The target is [ribosomal protein bS18]-alanine N-acetyltransferase from Erysipelotrichaceae.

Target sequence: MIRQMIPADLDRICDLETISFKEAWTRDSFEYELSQNPFSHQIVLEEGGLILGYAIFWIMFEQAQLASIAVDPGYRKLGKGWQLLNQAIETAKAEGCELFTLEVRVGNAPARTMYEQRGFTPIHLSKNYYSDGEDALVMGLGI

Starting nanobody, numbered sequentially along the chain: QVQLVESGGGLVQPGRSLRLSCAASGYLRNFPYVAWYRQAPGKQRELVASILGLFYINYADSVKGRFTISRDNGKNTVYLQMNSLKPEDTAVYYCNVGLNGYWGQGTQVTVSS

In silico complex, binder last:
Amino acid sequence: MIRQMIPADLDRICDLETISFKEAWTRDSFEYELSQNPFSHQIVLEEGGLILGYAIFWIMFEQAQLASIAVDPGYRKLGKGWQLLNQAIETAKAEGCELFTLEVRVGNAPARTMYEQRGFTPIHLSKNYYSDGEDALVMGLGI
Amino acid sequence: QVQLVESGGGLVQPGRSLRLSCAASGYLRNFPYVAWYRQAPGKQRELVASILGLFYINYADSVKGRFTISRDNGKNTVYLQMNSLKPEDTAVYYCNVGLNGYWGQGTQVTVSS
Repeated sequence: MIRQMIPADLDRICDLETISFKEAWTRDSFEYELSQNPFSHQIVLEEGGLILGYAIFWIMFEQAQLASIAVDPGYRKLGKGWQLLNQAIETAKAEGCELFTLEVRVGNAPARTMYEQRGFTPIHLSKNYYSDGEDALVMGLGI
Repeated sequence: QVQLVESGGGLVQPGRSLRLSCAASGYLRNFPYVAWYRQAPGKQRELVASILGLFYINYADSVKGRFTISRDNGKNTVYLQMNSLKPEDTAVYYCNVGLNGYWGQGTQVTVSS
């Protein structure tokens, strides 16, 4: 079940973020998203009382952007990332967005495949975007 | 907590250029909104330029065509290129990230003969 993220989720969300990303968001960053970022939407995928994934996305008038998405490594390739991505897209459509964008490491083949299968196409290559020097692929989807 | 440090201000003659930089201590890509504001003595702080997401770039009417805002998420830096400076551009310039988020301490720009 996908539901809205709440402050009580943050211990678990931070654990998932740390496992999933080299440049992990801090707890303060998630707190900012929940209470201070007027563009932010935050969802969790919960099954049997356990948070298995989350997404943070921004809705900015006619444009939406995926800011972060993660799934528990033990539950990947079971369609959970797809569920979270689709919910973010449907929420953006309901809010009147016409474009949904994201950035992804060029070397992240599983994520790129999922985005391509959902209909995202490359818009731009951001050279040396991450702190380790890896490029980011900017992708977009008309919605 | 993100800290913002502005630099590049100074005293310049009218018609000259300056480039302001704002270095962020965190990942700038986590913030859809970046902006420059300025405050002249005795006046309220005003928006100079902003970027929201990929496509929304706004400028105050008084700086259109002269100033350019940009961001480099890889270097975690926001820039303001200020060309054809005028005495009325004299102010403390502040970097803002995240709208309701974080502010720098400001950098003074003085344009005078």

Nothing here is measured in a lab: structures and outcomes alike are computed predictions.

## Trial 1: R29A

Would R29A bind better or worse than the starting nanobody, our first reference? Far worse, by prediction.

The binder's R29, in CDR1, forms a salt bridge with target E23 and rests against target Y129 and Y130. Alanine has neither the charge nor the reach for this, which probably explains why the variant cannot be placed reliably on the target.

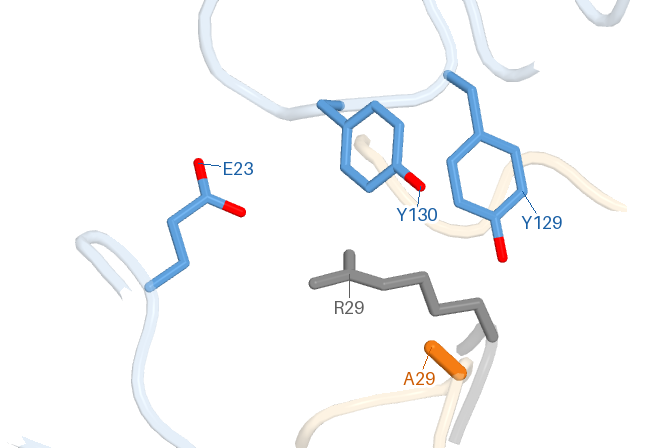
R29A near target E23, Y129 and Y130, with the old side chain gray, the new one orange and target residues blue. Here and below, any dashes link polar atoms that lie close in one sampled model; the discussion ignores those that don't recur across predictions.

## Trial 2: N30S, L52N, Y102D

Are N30S, L52N and Y102D together predicted to improve on the reference? No, they are a large step backward.

In the reference, binder N30 hydrogen-bonds to target W25, and L52 in CDR2 sits against target F39, M60 and F61. Binder Y102 has no consistent partner. The variant's position is uncertain, and although a polar asparagine seems ill suited to the greasy patch around binder L52, no single mutation can be blamed.

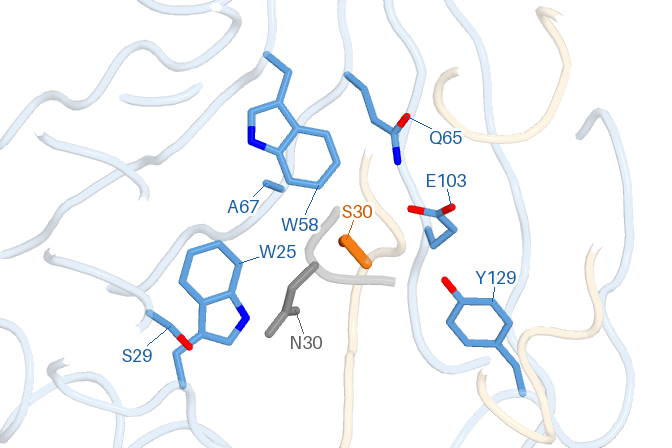
N30S laid onto the reference's pose, near target W25, S29 and W58.

## Trial 3: R29E, Y56W, N100L

Good or bad for predicted binding: R29E with Y56W and N100L? Very bad.

No convincing complex emerges. R29E would face target E23 with a like charge. Y56W removes the hydroxyl from a residue that hydrogen-bonds to target E62, and N100L puts a nonpolar side chain where the binder bonds to the backbone of target Q36. Any of these could contribute.

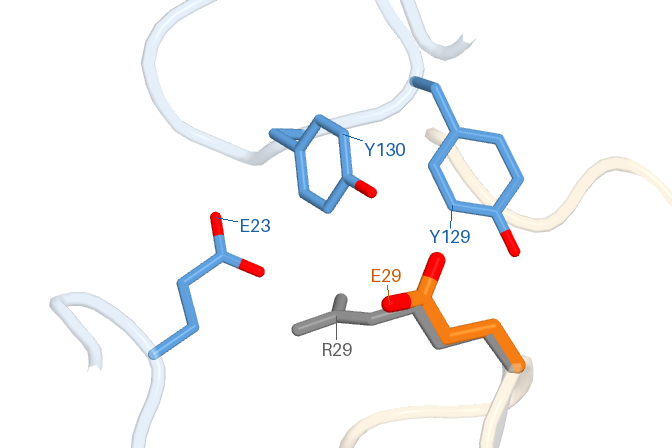
R29E laid onto the reference's pose, beside target E23, Y129 and Y130.

## Trial 4: N30H

Does N30H hurt predicted binding? No, it helps, and this variant becomes the reference.

Like the asparagine before it, binder H30 both touches and hydrogen-bonds to target W25, so the contacts alone do not explain the gain. Perhaps histidine's flat ring fits the tryptophan more closely while keeping a polar atom available for bonding.

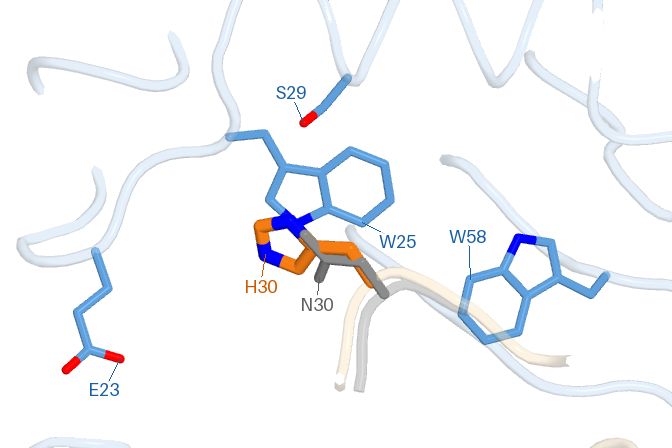
N30H with target E23, W25, S29 and W58.

## Trial 5: L99H

Is L99H expected to bind better than the reference, worse or the same? About the same, so the reference is unchanged.

Binder L99, in CDR3, leans on target F39, whereas histidine only grazes target Y32, P38 and F39. The leucine's hydrophobic contact appears dispensable in this setting.

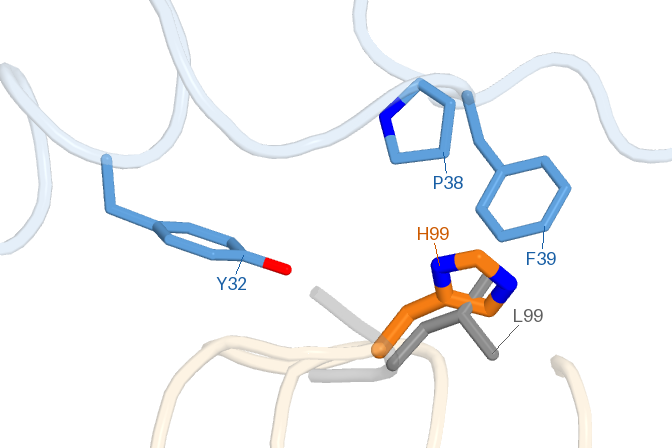
L99H with target Y32, P38 and F39.

## Trial 6: L54Y, Y56L, G98V

If only gains in binding are worth keeping, does L54Y with Y56L and G98V qualify? It doesn't; predicted binding falls sharply.

In the reference, binder L54 meets target T101, binder Y56 engages target E62 and Q63, and the backbone of binder G98 hydrogen-bonds to target Y32. The variant finds no dependable fit. Extra bulk at 54 or 98 may crowd the site, while leucine at 56 gives up both a ring and a hydroxyl.

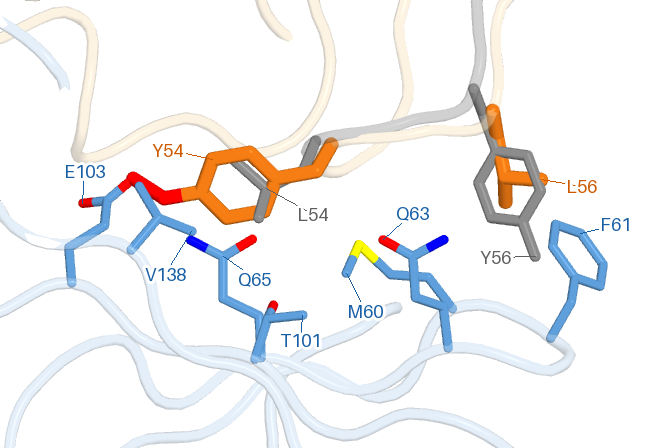
L54Y and Y56L near target F61, Q63, Q65 and T101.

## Trial 7: R29L

Would R29L bind better or worse than the reference? Worse, according to the prediction.

Leucine still lies against target Y129 and Y130, but loses everything arginine does at target E23: the salt bridge, the packing and a hydrogen bond to its backbone. Arginine seems to do two jobs, offering a long stem and a charged tip, and leucine can stand in only for the stem.

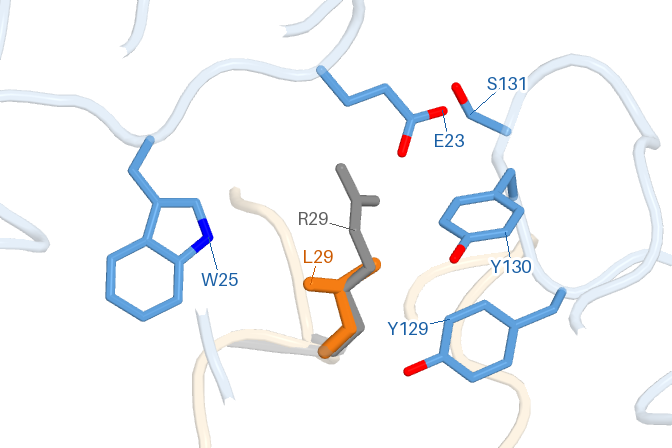
R29L with target E23, W25, Y129 and Y130.

## Trial 8: F31R, P32G, L54D

Is the combination of F31R, P32G and L54D a predicted improvement? No, it is a major setback.

Binder F31, P32 and L54 rest on target Y32, W58 and T101, respectively. The mutations put charges at two of these nonpolar positions and swap rigid proline for flexible glycine. Lost packing is a plausible cause, though the variant's placement is too uncertain to confirm it.

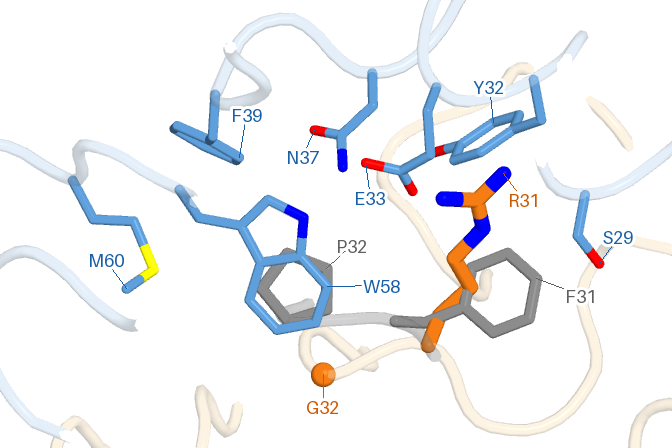
F31R and P32G laid onto the reference's pose, near target Y32, F39 and W58.

## Trial 9: Y27F, P32N, L99H

Good or bad for predicted binding: Y27F, P32N and L99H together? Very good, and all three join N30H in the new reference.

Binder F27 keeps the tyrosine's contact with target E23. Binder N32 touches target W58 as proline does, but also reaches target M60 and hydrogen-bonds to target N37. Binder H99 settles against target P38 and F39, with its backbone bonded to target Y32. Elsewhere, binder H30 gains a hydrogen bond to the backbone of target E23.

L99H alone makes little difference in trial 5, so the gain seems to need at least one of the other mutations. Their shares cannot be separated.

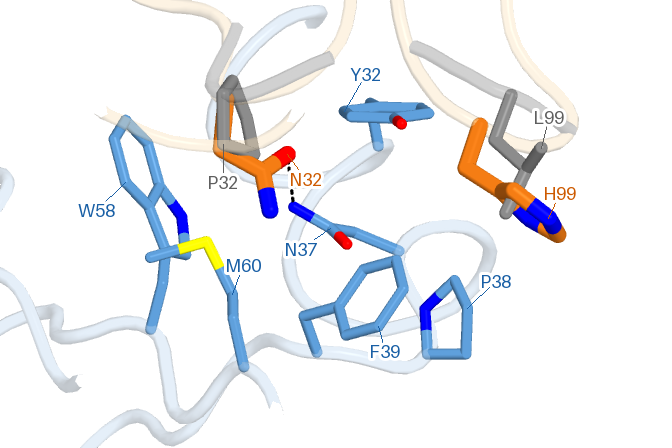
L99H and P32N among target Y32, N37, P38, F39, W58 and M60.

## Trial 10: R29Q, G53D, G101Y

Do R29Q, G53D and G101Y together hurt predicted binding? Yes, severely.

The variant has no clear bound position. Neutral glutamine cannot keep the salt bridge to target E23. Binder G53 only brushes target M60 and Q65, as binder G101 does target Y32, but a glycine so near the target may have little room to grow a side chain.

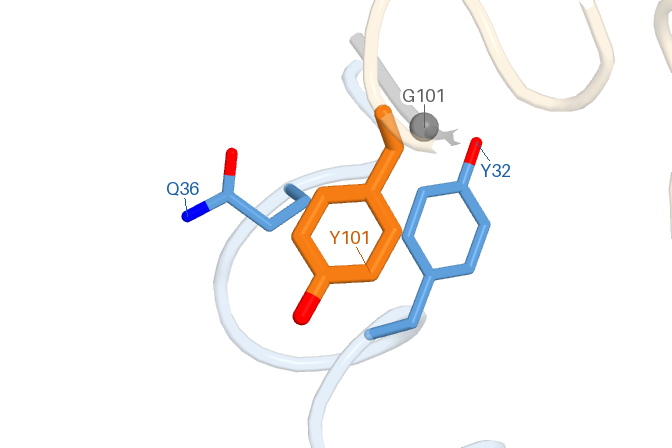
G101Y laid onto the reference's pose, near target Y32 and Q36.

## Trial 11: L52D, Y56F, N100A

With L52D, Y56F and N100A, is predicted binding better, worse or the same? Much worse.

L52D would press a charge against the hydrophobic target residues F39, M60 and F61. Y56F and N100A strip polar groups from positions that hydrogen-bond to target M60, E62 and Q36. Without a trustworthy structure for the variant, all three remain suspects.

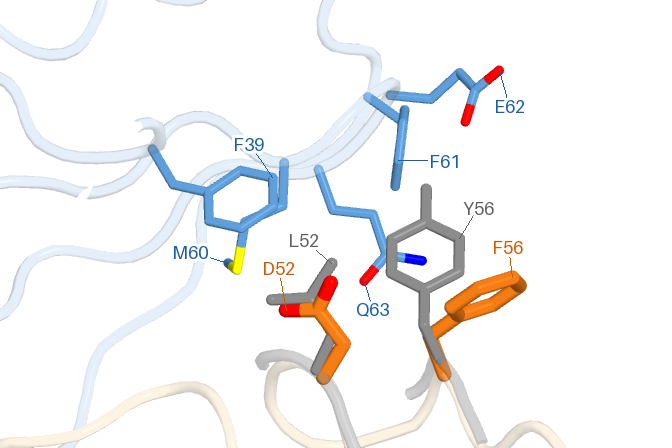
Y56F and L52D laid onto the reference's pose, with target F39, M60, F61, E62 and Q63.

## Trial 12: F27L, G53F, Y56I

On a budget that allows only improvements, does F27L with G53F and Y56I make the cut? It doesn't; computed binding drops steeply.

These mutations remove the binder's ring beside target E23, add a large one near target M60 and Q65, and replace the tyrosine that lies along target M60 through Q63. No reliable arrangement results, possibly through a mix of crowding and lost hydrogen bonds.

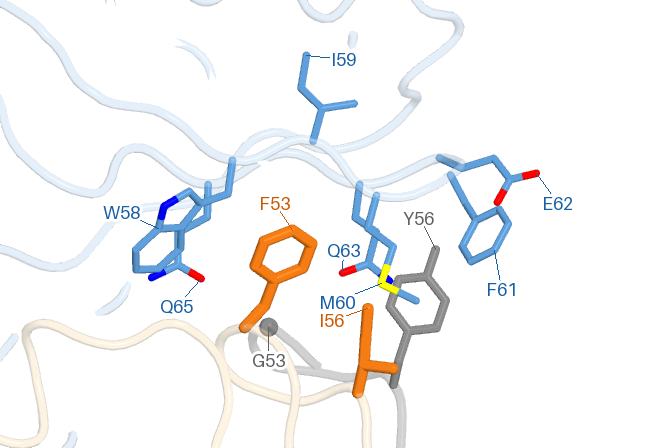
G53F and Y56I near target M60, F61, E62, Q63 and Q65.

## Trial 13: L52V

Would L52V bind better or worse than the reference? The prediction is far worse.

Valine still touches target F39 and M60 but no longer reaches target F61. The effect spreads: binder Y56 stops packing against target M60, and binder H99 loses target F39, although binder N32 picks it up. Being hydrophobic is apparently not enough at position 52, where leucine's length and shape seem to matter too.

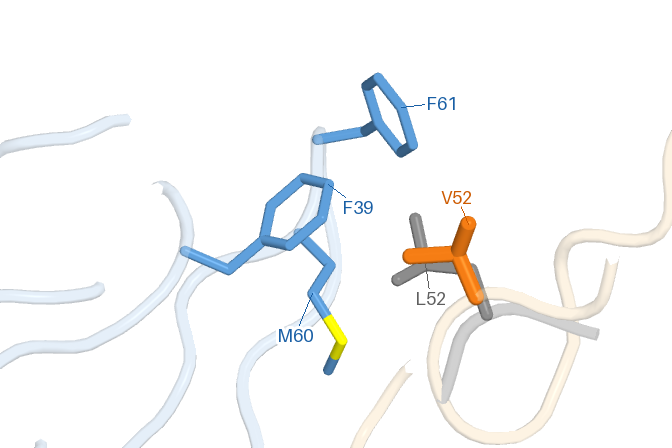
L52V with target F39, M60 and F61.

## Trial 14: N32I

Is N32I predicted to improve on the reference? No, it is a long step backward.

Isoleucine keeps contact with target W58 and M60 and adds target F39, but cannot hydrogen-bond to target N37. Binder N100 also loses its bond to target Q36. New packing between binder L54 and target Q65, and a backbone bond between binder G74 and target Y129, do not compensate. The polar link to target N37 seems worth more than extra hydrophobic contact.

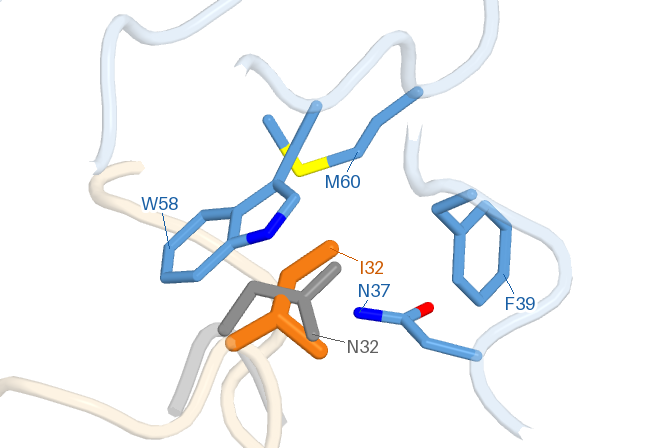
N32I with target N37, F39, W58 and M60.

## Trial 15: F27S, L54V, N100Y

Good or bad for modelled binding: F27S, L54V and N100Y? Very bad.

The nanobody shifts on the target. Binder S27 gains a hydrogen bond to target E23, but binder H30 loses its bond to that residue's backbone. Binder V54 leaves target T101 and only skims target Q65, while binder Y100 gives up the bond to target Q36 without finding a steady partner. The one new bond apparently cannot offset these losses.

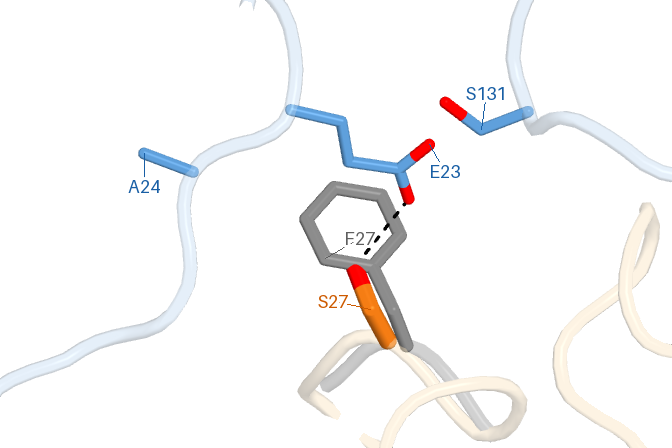
F27S with target E23, A24 and S131.

## Trial 16: F31E

Does F31E hurt predicted binding? Yes, by a wide margin.

Binder F31 lies against target Y32, whereas glutamate loses that contact and scarcely reaches target W58. Hydrogen bonds from binder Q1 to target D28 and from binder N100 to target Q36 also disappear, suggesting that the ring helps seat other parts of the nanobody.

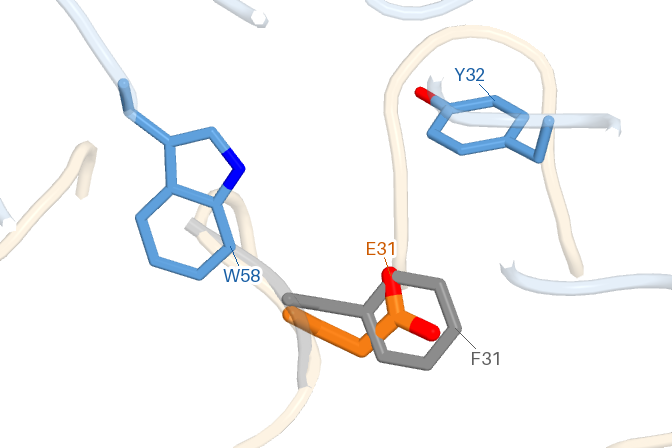
F31E with target Y32 and W58.

## What this target wants

The best design overall comes from trial 9. It carries Y27F, N30H, P32N and L99H, has a confidently modelled interface, and is predicted to bind far better than the starting nanobody.

Final sequence: QVQLVESGGGLVQPGRSLRLSCAASGFLRHFNYVAWYRQAPGKQRELVASILGLFYINYADSVKGRFTISRDNGKNTVYLQMNSLKPEDTAVYYCNVGHNGYWGQGTQVTVSS

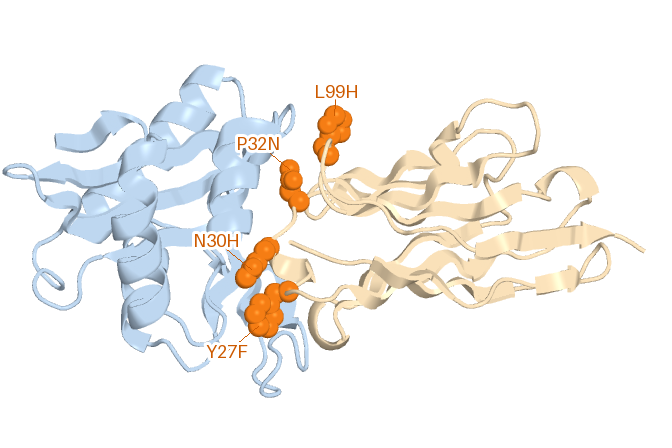
The whole final complex, with the target pale blue, the binder pale orange and the side chains that differ from the start as orange spheres.

Single mutations give the firmest guidance. In the binder's CDR1, the predictions favor arginine at 29 to span target E23, Y129 and Y130, and histidine over asparagine at 30 beside target W25. They favor an aromatic ring at 31 against target Y32, and asparagine at 32 to bond with target N37. In CDR2, they favor leucine at 52, long enough to cover target F39, M60 and F61.

Evidence from combined mutations is less certain, but supports keeping binder L54 against target T101, binder Y56 along target M60 through Q63, and binder N100 bonded to target Q36. Binder F27 and H99 belong to the best combination, though neither is shown to help alone.

The predictions argue against removing the positive charge at binder position 29, putting an acid at 31, trading the hydrogen bond at 32 for hydrophobic bulk, or shortening 52. More tentatively, they discourage charges at 52 and 54 and larger residues in place of the binder's glycines at 53, 98 and 101.